# Fitting a helical minibinder to a beta-sandwich surface

How can a small protein cover exposed hydrocarbon without stranding the charges beside it? This site mixes leucines, an isoleucine and tyrosines with acidic and basic side chains, spread over strands and loops. The target is a Chloroflexota bacterium protein containing a glycosyl hydrolase family 38 C-terminal beta-sandwich domain, and the sequence shown may be only one domain of it.

Target sequence: MSLVLCSSAHVVVDTIKQAEDGNGLIVRMYEAYGQRGPVTLAFARPIRRAILCNLIEENGEDLRTEGKSLTLSLTPYQLRSLRVELL

Starting minibinder, 75 residues: MLRRILRRLARNPEVRRVLSAGARGPARGAALILRVLERYYRPDLRRAYREVRKRGANTDAEAFQELVRLLREAQ

Folding the sequences together gives this model.
């Protein structure tokens, strides 16, 4: 079963892995076409918590989630990393 | 400390191949390089990233771009 589905053709989910510290999943994605806009990620299970993190997995801002989904905005060619804890 | 870390990373054949192949778009190339570095050199990647941020890189994107530039120079 795929863990993550992405709503946008211009965004590539590059990496899904267990976080280095064991707390949650790291989902890394990038915008591939020079476009801007929202992207929704849908997971196989409900989301307990989602957090923007930097490239070395240090936590930043929490993201709002709705059930199994979260939405964030990407700018052209942006690389983003998230920490996601599933129920 | 940064120069030593960069030399170690830049000597790895996989790192050299990815740095030399060029990117098929800025984000895709960055993702590939990051995946290679993270797989083999997590402690070094963490230290190098923090040092680059100290030197004035204000965002993840700026820090990573500077790291890649320094790695290419270390080849």
């Amino acid at each position: 079963m795929s863990l993550v589905l992405c709503s946008s053709a211009h965004v590539v989910v590059d990496t899904i892995k267990q976080a280095e510290d064991g707390n949650g999943l790291i989902v890394r994605m990038y915008e591939a076409y020079g476009q801007r806009g929202p992207v929704t990620l849908a997971f196989a299970r409900p989301i307990r918590r989602a957090i923007l993190c930097n490239l070395i997995e240090e936590n930043g801002e929490d993201l709002r989630t709705e059930g199994k989904s979260l939405t964030l905005s990407l700018t052209p060619y942006q690389l983003r990393s998230l920490r996601v804890e599933l129920l | 400390m940064l120069r030593r870390i960069l030399r170690r990373l830049a000597r790895n054949p996989e790192v050299r191949r990815v740095l030399s192949a060029g990117a098929r778009g800025p984000a895709r190339g960055a993702a590939l390089i990051l995946r290679v570095l993270e797989r083999y050199y997590r402690p070094d990647l963490r230290r190098a990233y923090r040092e680059v941020r100290k030197r004035g890189a204000n965002t993840d994107a700026e820090a990573f771009q500077e790291l890649v530039r320094l790695l290419r120079e270390a080849q």

Every structure and binding effect described here comes from prediction, not experiment. Each design makes replacements in the incumbent, the best binder so far, and is compared with it.

## Helix 3 and the middle of the site

What happens when the starting binder takes R35K, L45N, Y49T and F64V? The combination is predicted to be severely damaging, and the incumbent stays. Originally, R35 forms a salt bridge with target D14, L45 grazes target I56, Y49 covers target N54, L55 and I56, and F64 meets target L55. The variant has no reliable placement. Shrinking both aromatic side chains may uncover the hydrophobic loop, but no single replacement can be blamed.

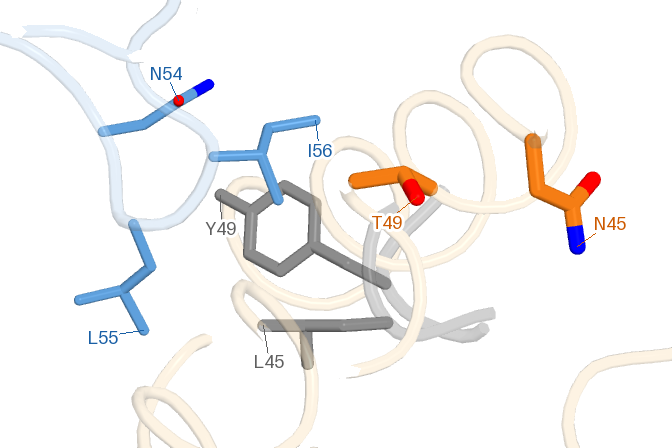
Y49T and L45N are laid onto the earlier pose near target N54, L55 and I56, with old side chains gray, new ones orange and target residues blue. Each close-up shows one of several predicted models, with close polar atoms joined by dashes; the discussion ignores those that don't recur across predictions.

How does E38A fare alone? It is predicted to be damaging and is dropped. Binder E38 pairs with target R28, while also lying near the like-charged target E57. Alanine removes both attraction and repulsion, and the binding position becomes uncertain, suggesting that the salt bridge outweighs the unfavorable neighbor.

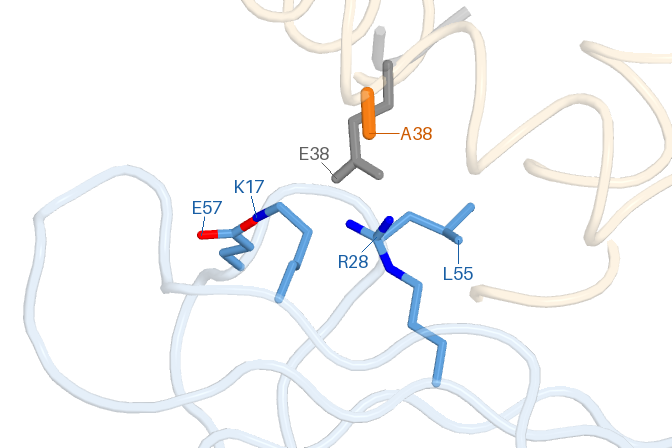
E38A is shown with target K17, R28, L55 and E57.

What if E38A comes with A31G, Y49F and R50Q? Severe damage is predicted, with no dependable pose, so the incumbent remains. Besides removing the E38 charge, this design deletes the A31 methyl that touches target D14 and Y30, the Y49 hydroxyl, and the R50 charge that pairs with target E58. Glycine may also loosen the helix. The added replacements seem to deepen the loss, though their shares are unknown.

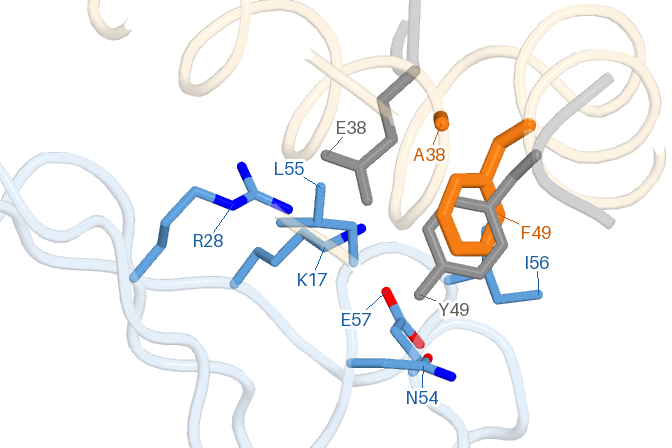
Y49F and E38A are laid onto the earlier pose beside target K17, R28, N54, L55, I56 and E57.

## The target's tyrosines and the flanks of the site

What follows from A27V, R28E, R42T and F64V? Together they are predicted to be tolerated, with essentially no change, and are not kept. Binder V27 still meets target Y30 and Y77, and V64 still meets target L55. Binder position 28 leaves target Y30, however, and position 42 loses its salt bridge to target E20. The binder shifts, bringing its L34, L37 and Y41 against target D14, L55 and E20 respectively, which may offset the losses.

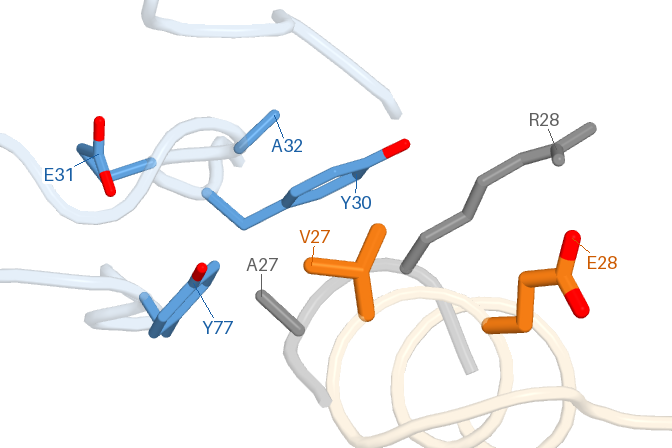
A27V and R28E are shown with target Y30, E31, A32 and Y77.

How does the binder respond to L34I, R42L, L45E and D60P? This design is predicted to be severely damaging and is discarded. In the incumbent, L34 rests on target R28 and L55, R42 pairs with target E20, and D60 hydrogen-bonds to the backbone of target L55. The variant cannot be placed with confidence. Proline cannot reproduce that hydrogen bond, and E45 would put charge near target I56; either could contribute.

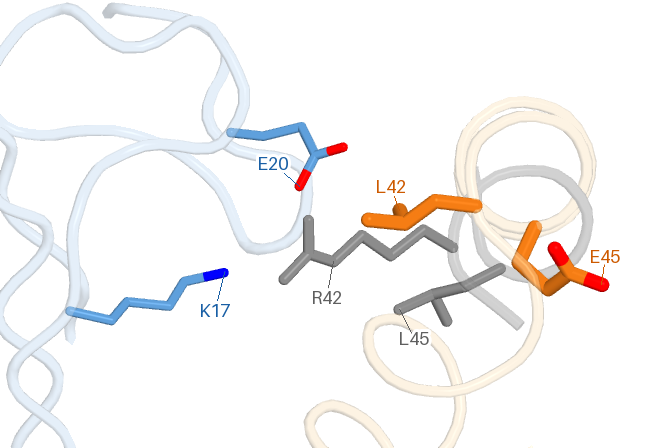
R42L and L45E are laid onto the earlier pose near target K17 and E20.

What about A27V, R28V, R50Q and D60N? The set is predicted to be damaging, leaving the incumbent in place and giving no trustworthy pose. It alters the binder's packing on target Y30 and Y77, removes the charge paired with target E58, and neutralizes the group bonded to the target L55 backbone. A27V appeared earlier in a tolerated design, so suspicion leans toward the others.

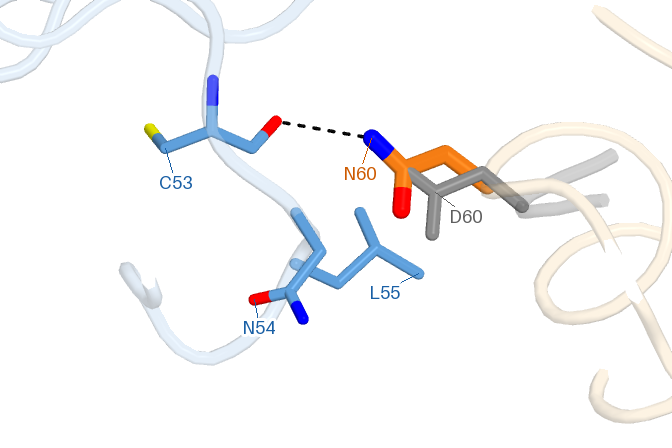
D60N is shown with target C53, N54 and L55.

Where does pairing R28E with A61N lead? The pair is predicted to be advantageous and becomes the incumbent. Binder E28 lies against target Y30, as the arginine did. On helix 4, A61 had no lasting contact, whereas N61 touches target Q78 and hydrogen-bonds to the backbone of target L79. An amide suits exposed backbone, so this bond is a plausible source of the gain, although the replacements are not separated.

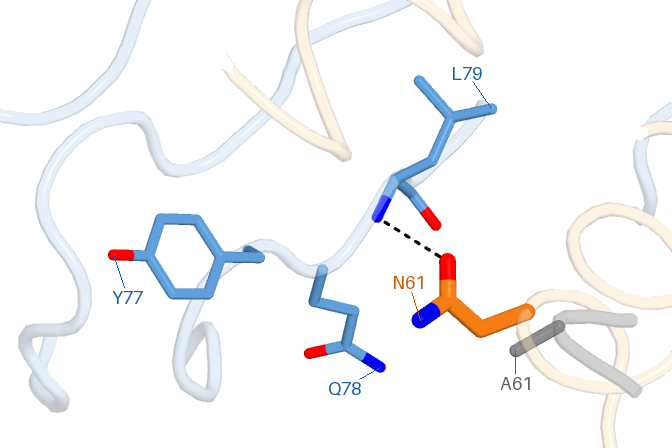
A61N is shown with target Y77, Q78 and L79.

What do P26E and A27T do? They are predicted to be damaging and are not retained. Binder T27 keeps alanine's contacts with target Y30 and Y77, but E26 gives up proline's contact with target Y77. Binder N61 gains a hydrogen bond to that tyrosine's backbone, apparently too little to compensate. A compact proline ring probably suits the aromatic surface better than a flexible, charged chain.

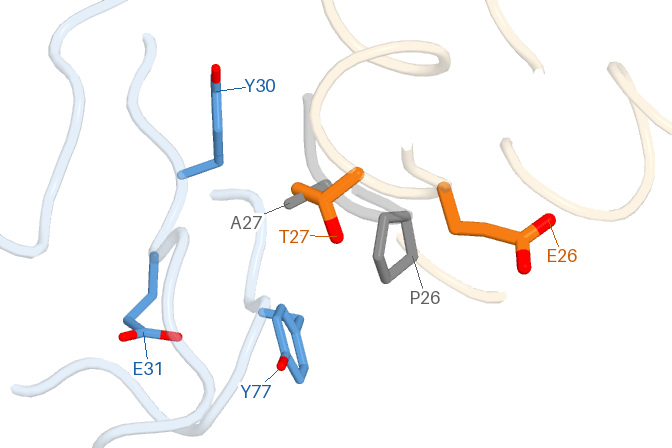
A27T and P26E are shown with target Y30, E31 and Y77.

How do E28D and L45E perform? The pair is predicted to be severely damaging, so the incumbent holds. Binder E28 touches target Y30, while L45 has no persistent contact in this incumbent, and the variant yields no credible pose. Aspartate may be too short for the tyrosine, or glutamate may be unwelcome beside the hydrophobic loop. Both designs containing L45E fare badly, though neither tests it alone.

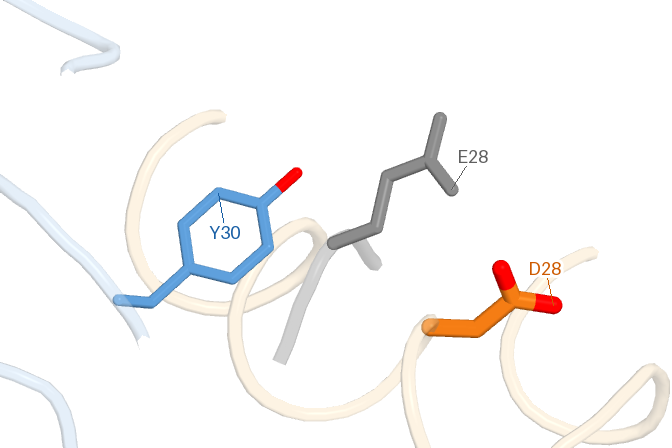
E28D is shown with target Y30.

## Around target L55, I56 and L79

What comes of L32R with L45F? The prediction is strongly advantageous, making this the new incumbent. Binder position 32 stays off the target, but F45 reaches target I56, which leucine did not steadily touch. Binder N61 also gains packing on target L79, while Y49 loses target N54. A broad nonpolar ring covering isoleucine is the likeliest explanation, though L32R could help indirectly.

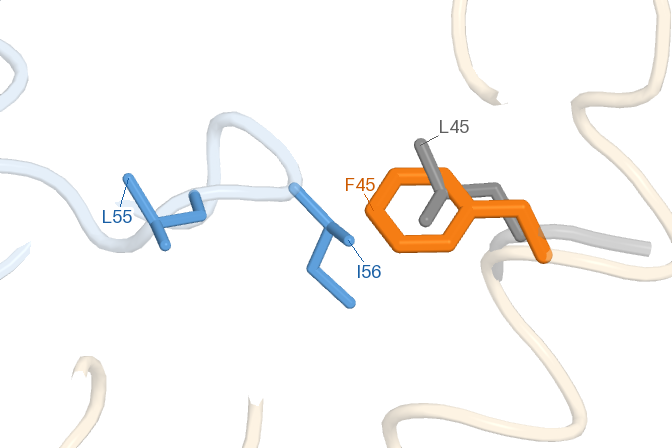
L45F is shown with target L55 and I56.

What is the effect of F45L and R46K? Severe damage is predicted, and both are set aside. Binder L45 only brushes target I56. K46 still packs there but trades arginine's hydrogen bond to the I56 backbone for a salt bridge with target E20. Binder A30 and N61 also lose packing on target L79. The result fits a need for the ring at 45, without clearing the lysine.

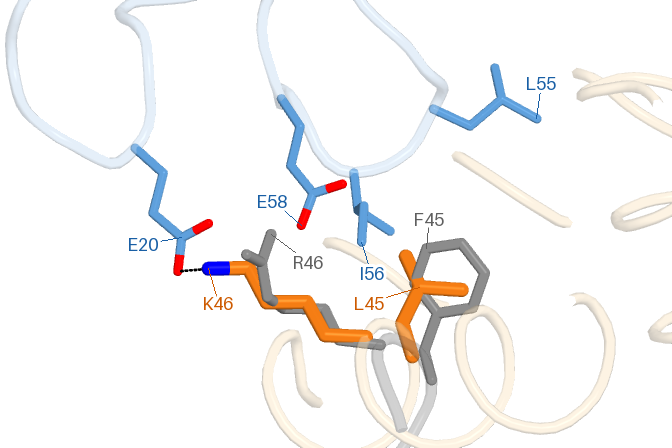
R46K and F45L are shown with target E20, L55, I56 and E58.

How do R35Y and F45G turn out? These replacements are predicted to be severely damaging, and the incumbent is unchanged. Tyrosine cannot replace the salt bridge from binder R35 to target D14, and glycine has no side chain to cover target I56. No convincing pose emerges, perhaps because separate anchors along helix 3 go at once.

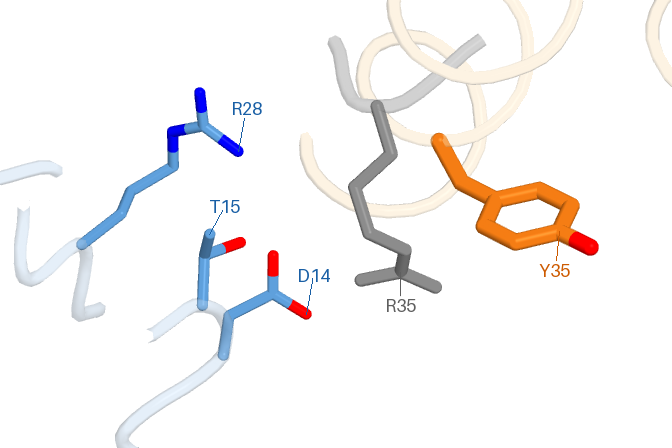
R35Y is shown with target D14, T15 and R28.

What results from A30Y and F64M? This design is predicted to be advantageous and takes over as incumbent. The binder's new Y30 offers target L79 a larger surface than alanine did. M64 touches both target L55 and L79, where phenylalanine met only L55. Binder Y49 gains packing on target N54 and L55, and N61 bonds to the target Y77 backbone. Flexible methionine and the added ring may together enclose the leucines more fully.

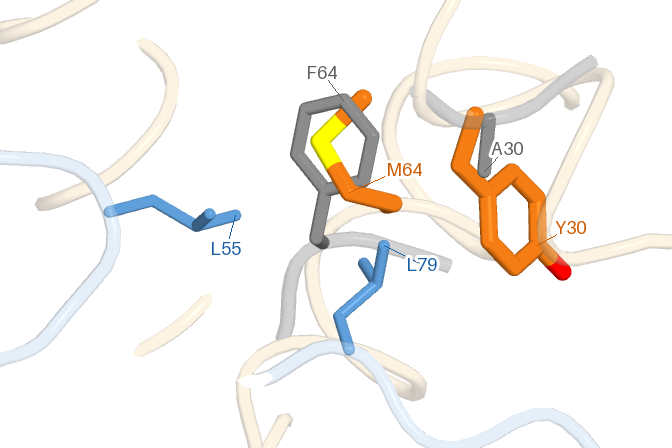
F64M and A30Y are shown with target L55 and L79.

## The interface and its supporting helices

What does L9I do by itself? It is predicted to be advantageous and is carried forward. Neither side chain at this helix 1 position makes a lasting target contact, so the contacts do not explain the gain. An effect on the binder's own packing is possible.

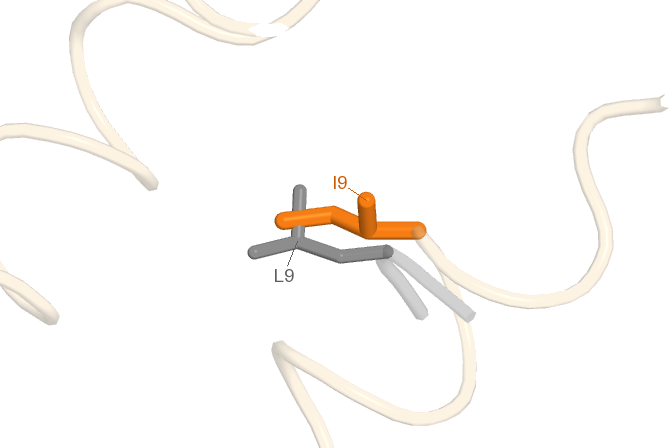
L9I is shown, with no target residue near enough to draw.

How does the incumbent take E28R and M64L? The pair is predicted to be severely damaging and is rejected. Binder R28 still lies on target Y30, but L64 keeps only target L79 and loses L55. Leucine may lack methionine's reach across the gap. The charge reversal at binder position 28 could matter too, despite its unchanged partner.

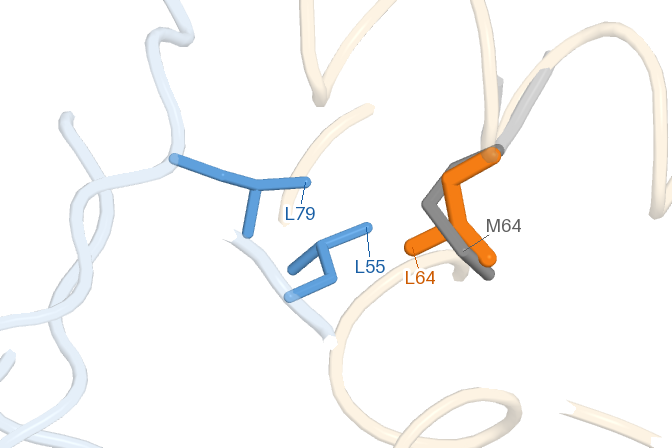
M64L is shown with target L55 and L79.

What happens with A27G and E38V? Their combined effect is predicted to be damaging, so neither is kept. Binder G27 only skims target Y30 and Y77, where alanine sat snugly. V38 cannot form glutamate's salt bridges, here to target K17 and R28. Binder L34 also leaves target L55, although A31 gains target D14. The result agrees with E38A in suggesting that position 38 needs its acid.

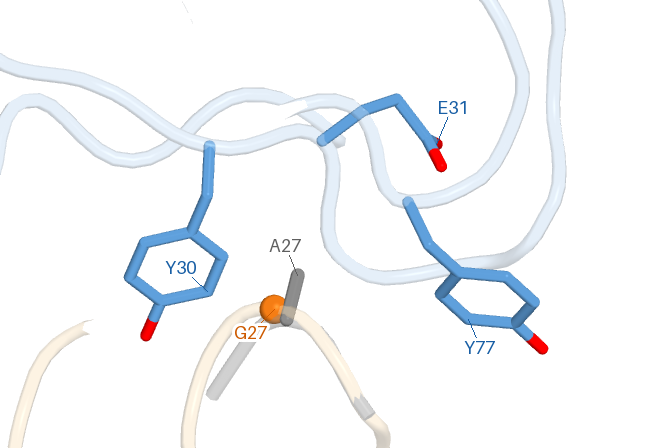
A27G is shown with target Y30, E31 and Y77.

How does I33L compare? It is predicted to be tolerated, with no appreciable change, and the incumbent stays. Although on helix 3, neither isomer steadily touches the target, which may explain why their shapes are interchangeable.

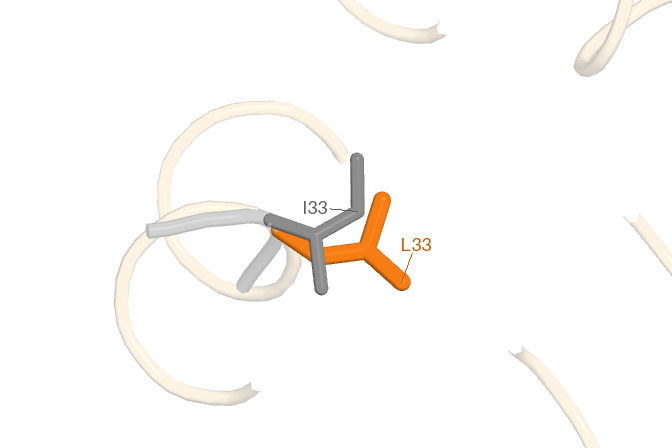
I33L is shown, with no target residue within drawing range.

What do R46K, E62D, A63V and A74R bring? The group is predicted to be advantageous and becomes the incumbent. Binder K46 keeps packing on target I56 and again swaps the backbone hydrogen bond for a salt bridge to target E20. The other replacements, on helix 4, make no lasting target contact. Binder R42 gains a hydrogen bond to the target L55 backbone, while R50 loses its pairing with target E58. No replacement earns sole credit, but lysine's presence here points toward F45L as the earlier pair's problem.

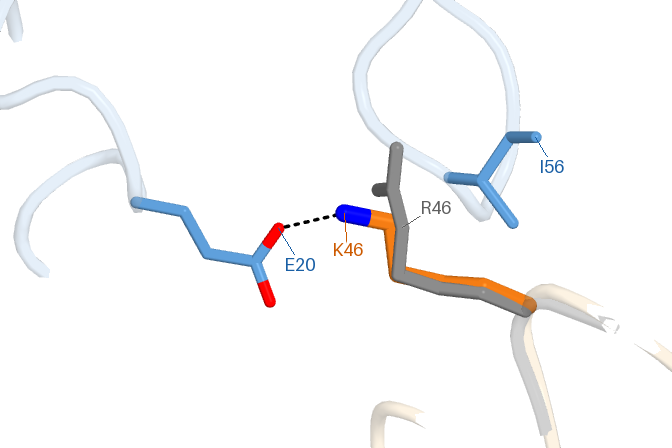
R46K is shown with target E20 and I56.

## The whole interface

This last incumbent is the best overall, with a confidently modelled interface and a large predicted advantage over the start. It carries L9I, R28E, A30Y, L32R, L45F, R46K, A61N, E62D, A63V, F64M and A74R.

Final sequence: MLRRILRRIARNPEVRRVLSAGARGPAEGYARILRVLERYYRPDFKRAYREVRKRGANTDNDVMQELVRLLRERQ

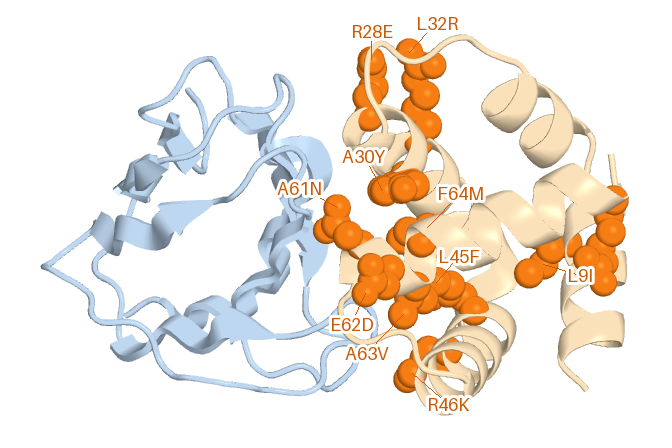
The final complex is shown with the target pale blue, the binder pale orange and side chains that differ from the start as orange spheres.

The predictions favor generous nonpolar cover over target L55, I56 and L79. Binder F45 and Y49 cover the loop, Y30 meets target L79, and L34 and M64 each span both leucines. At the target's tyrosines, the favored design keeps compact P26 and A27, with E28 alongside.

Around that cover, the predictions favor matched polar groups: binder E38 for target R28, R35 for target D14, and R42 and K46 for target E20. Binder D60 and N61 supply short side chains that hydrogen-bond to exposed target backbone.

They disfavor removing the acid at binder position 38, the only loss seen with a lone replacement. Evidence from combined replacements also argues against a smaller or polar side chain at 45, leucine in place of methionine at 64, and glycine along the contacting face of helix 3.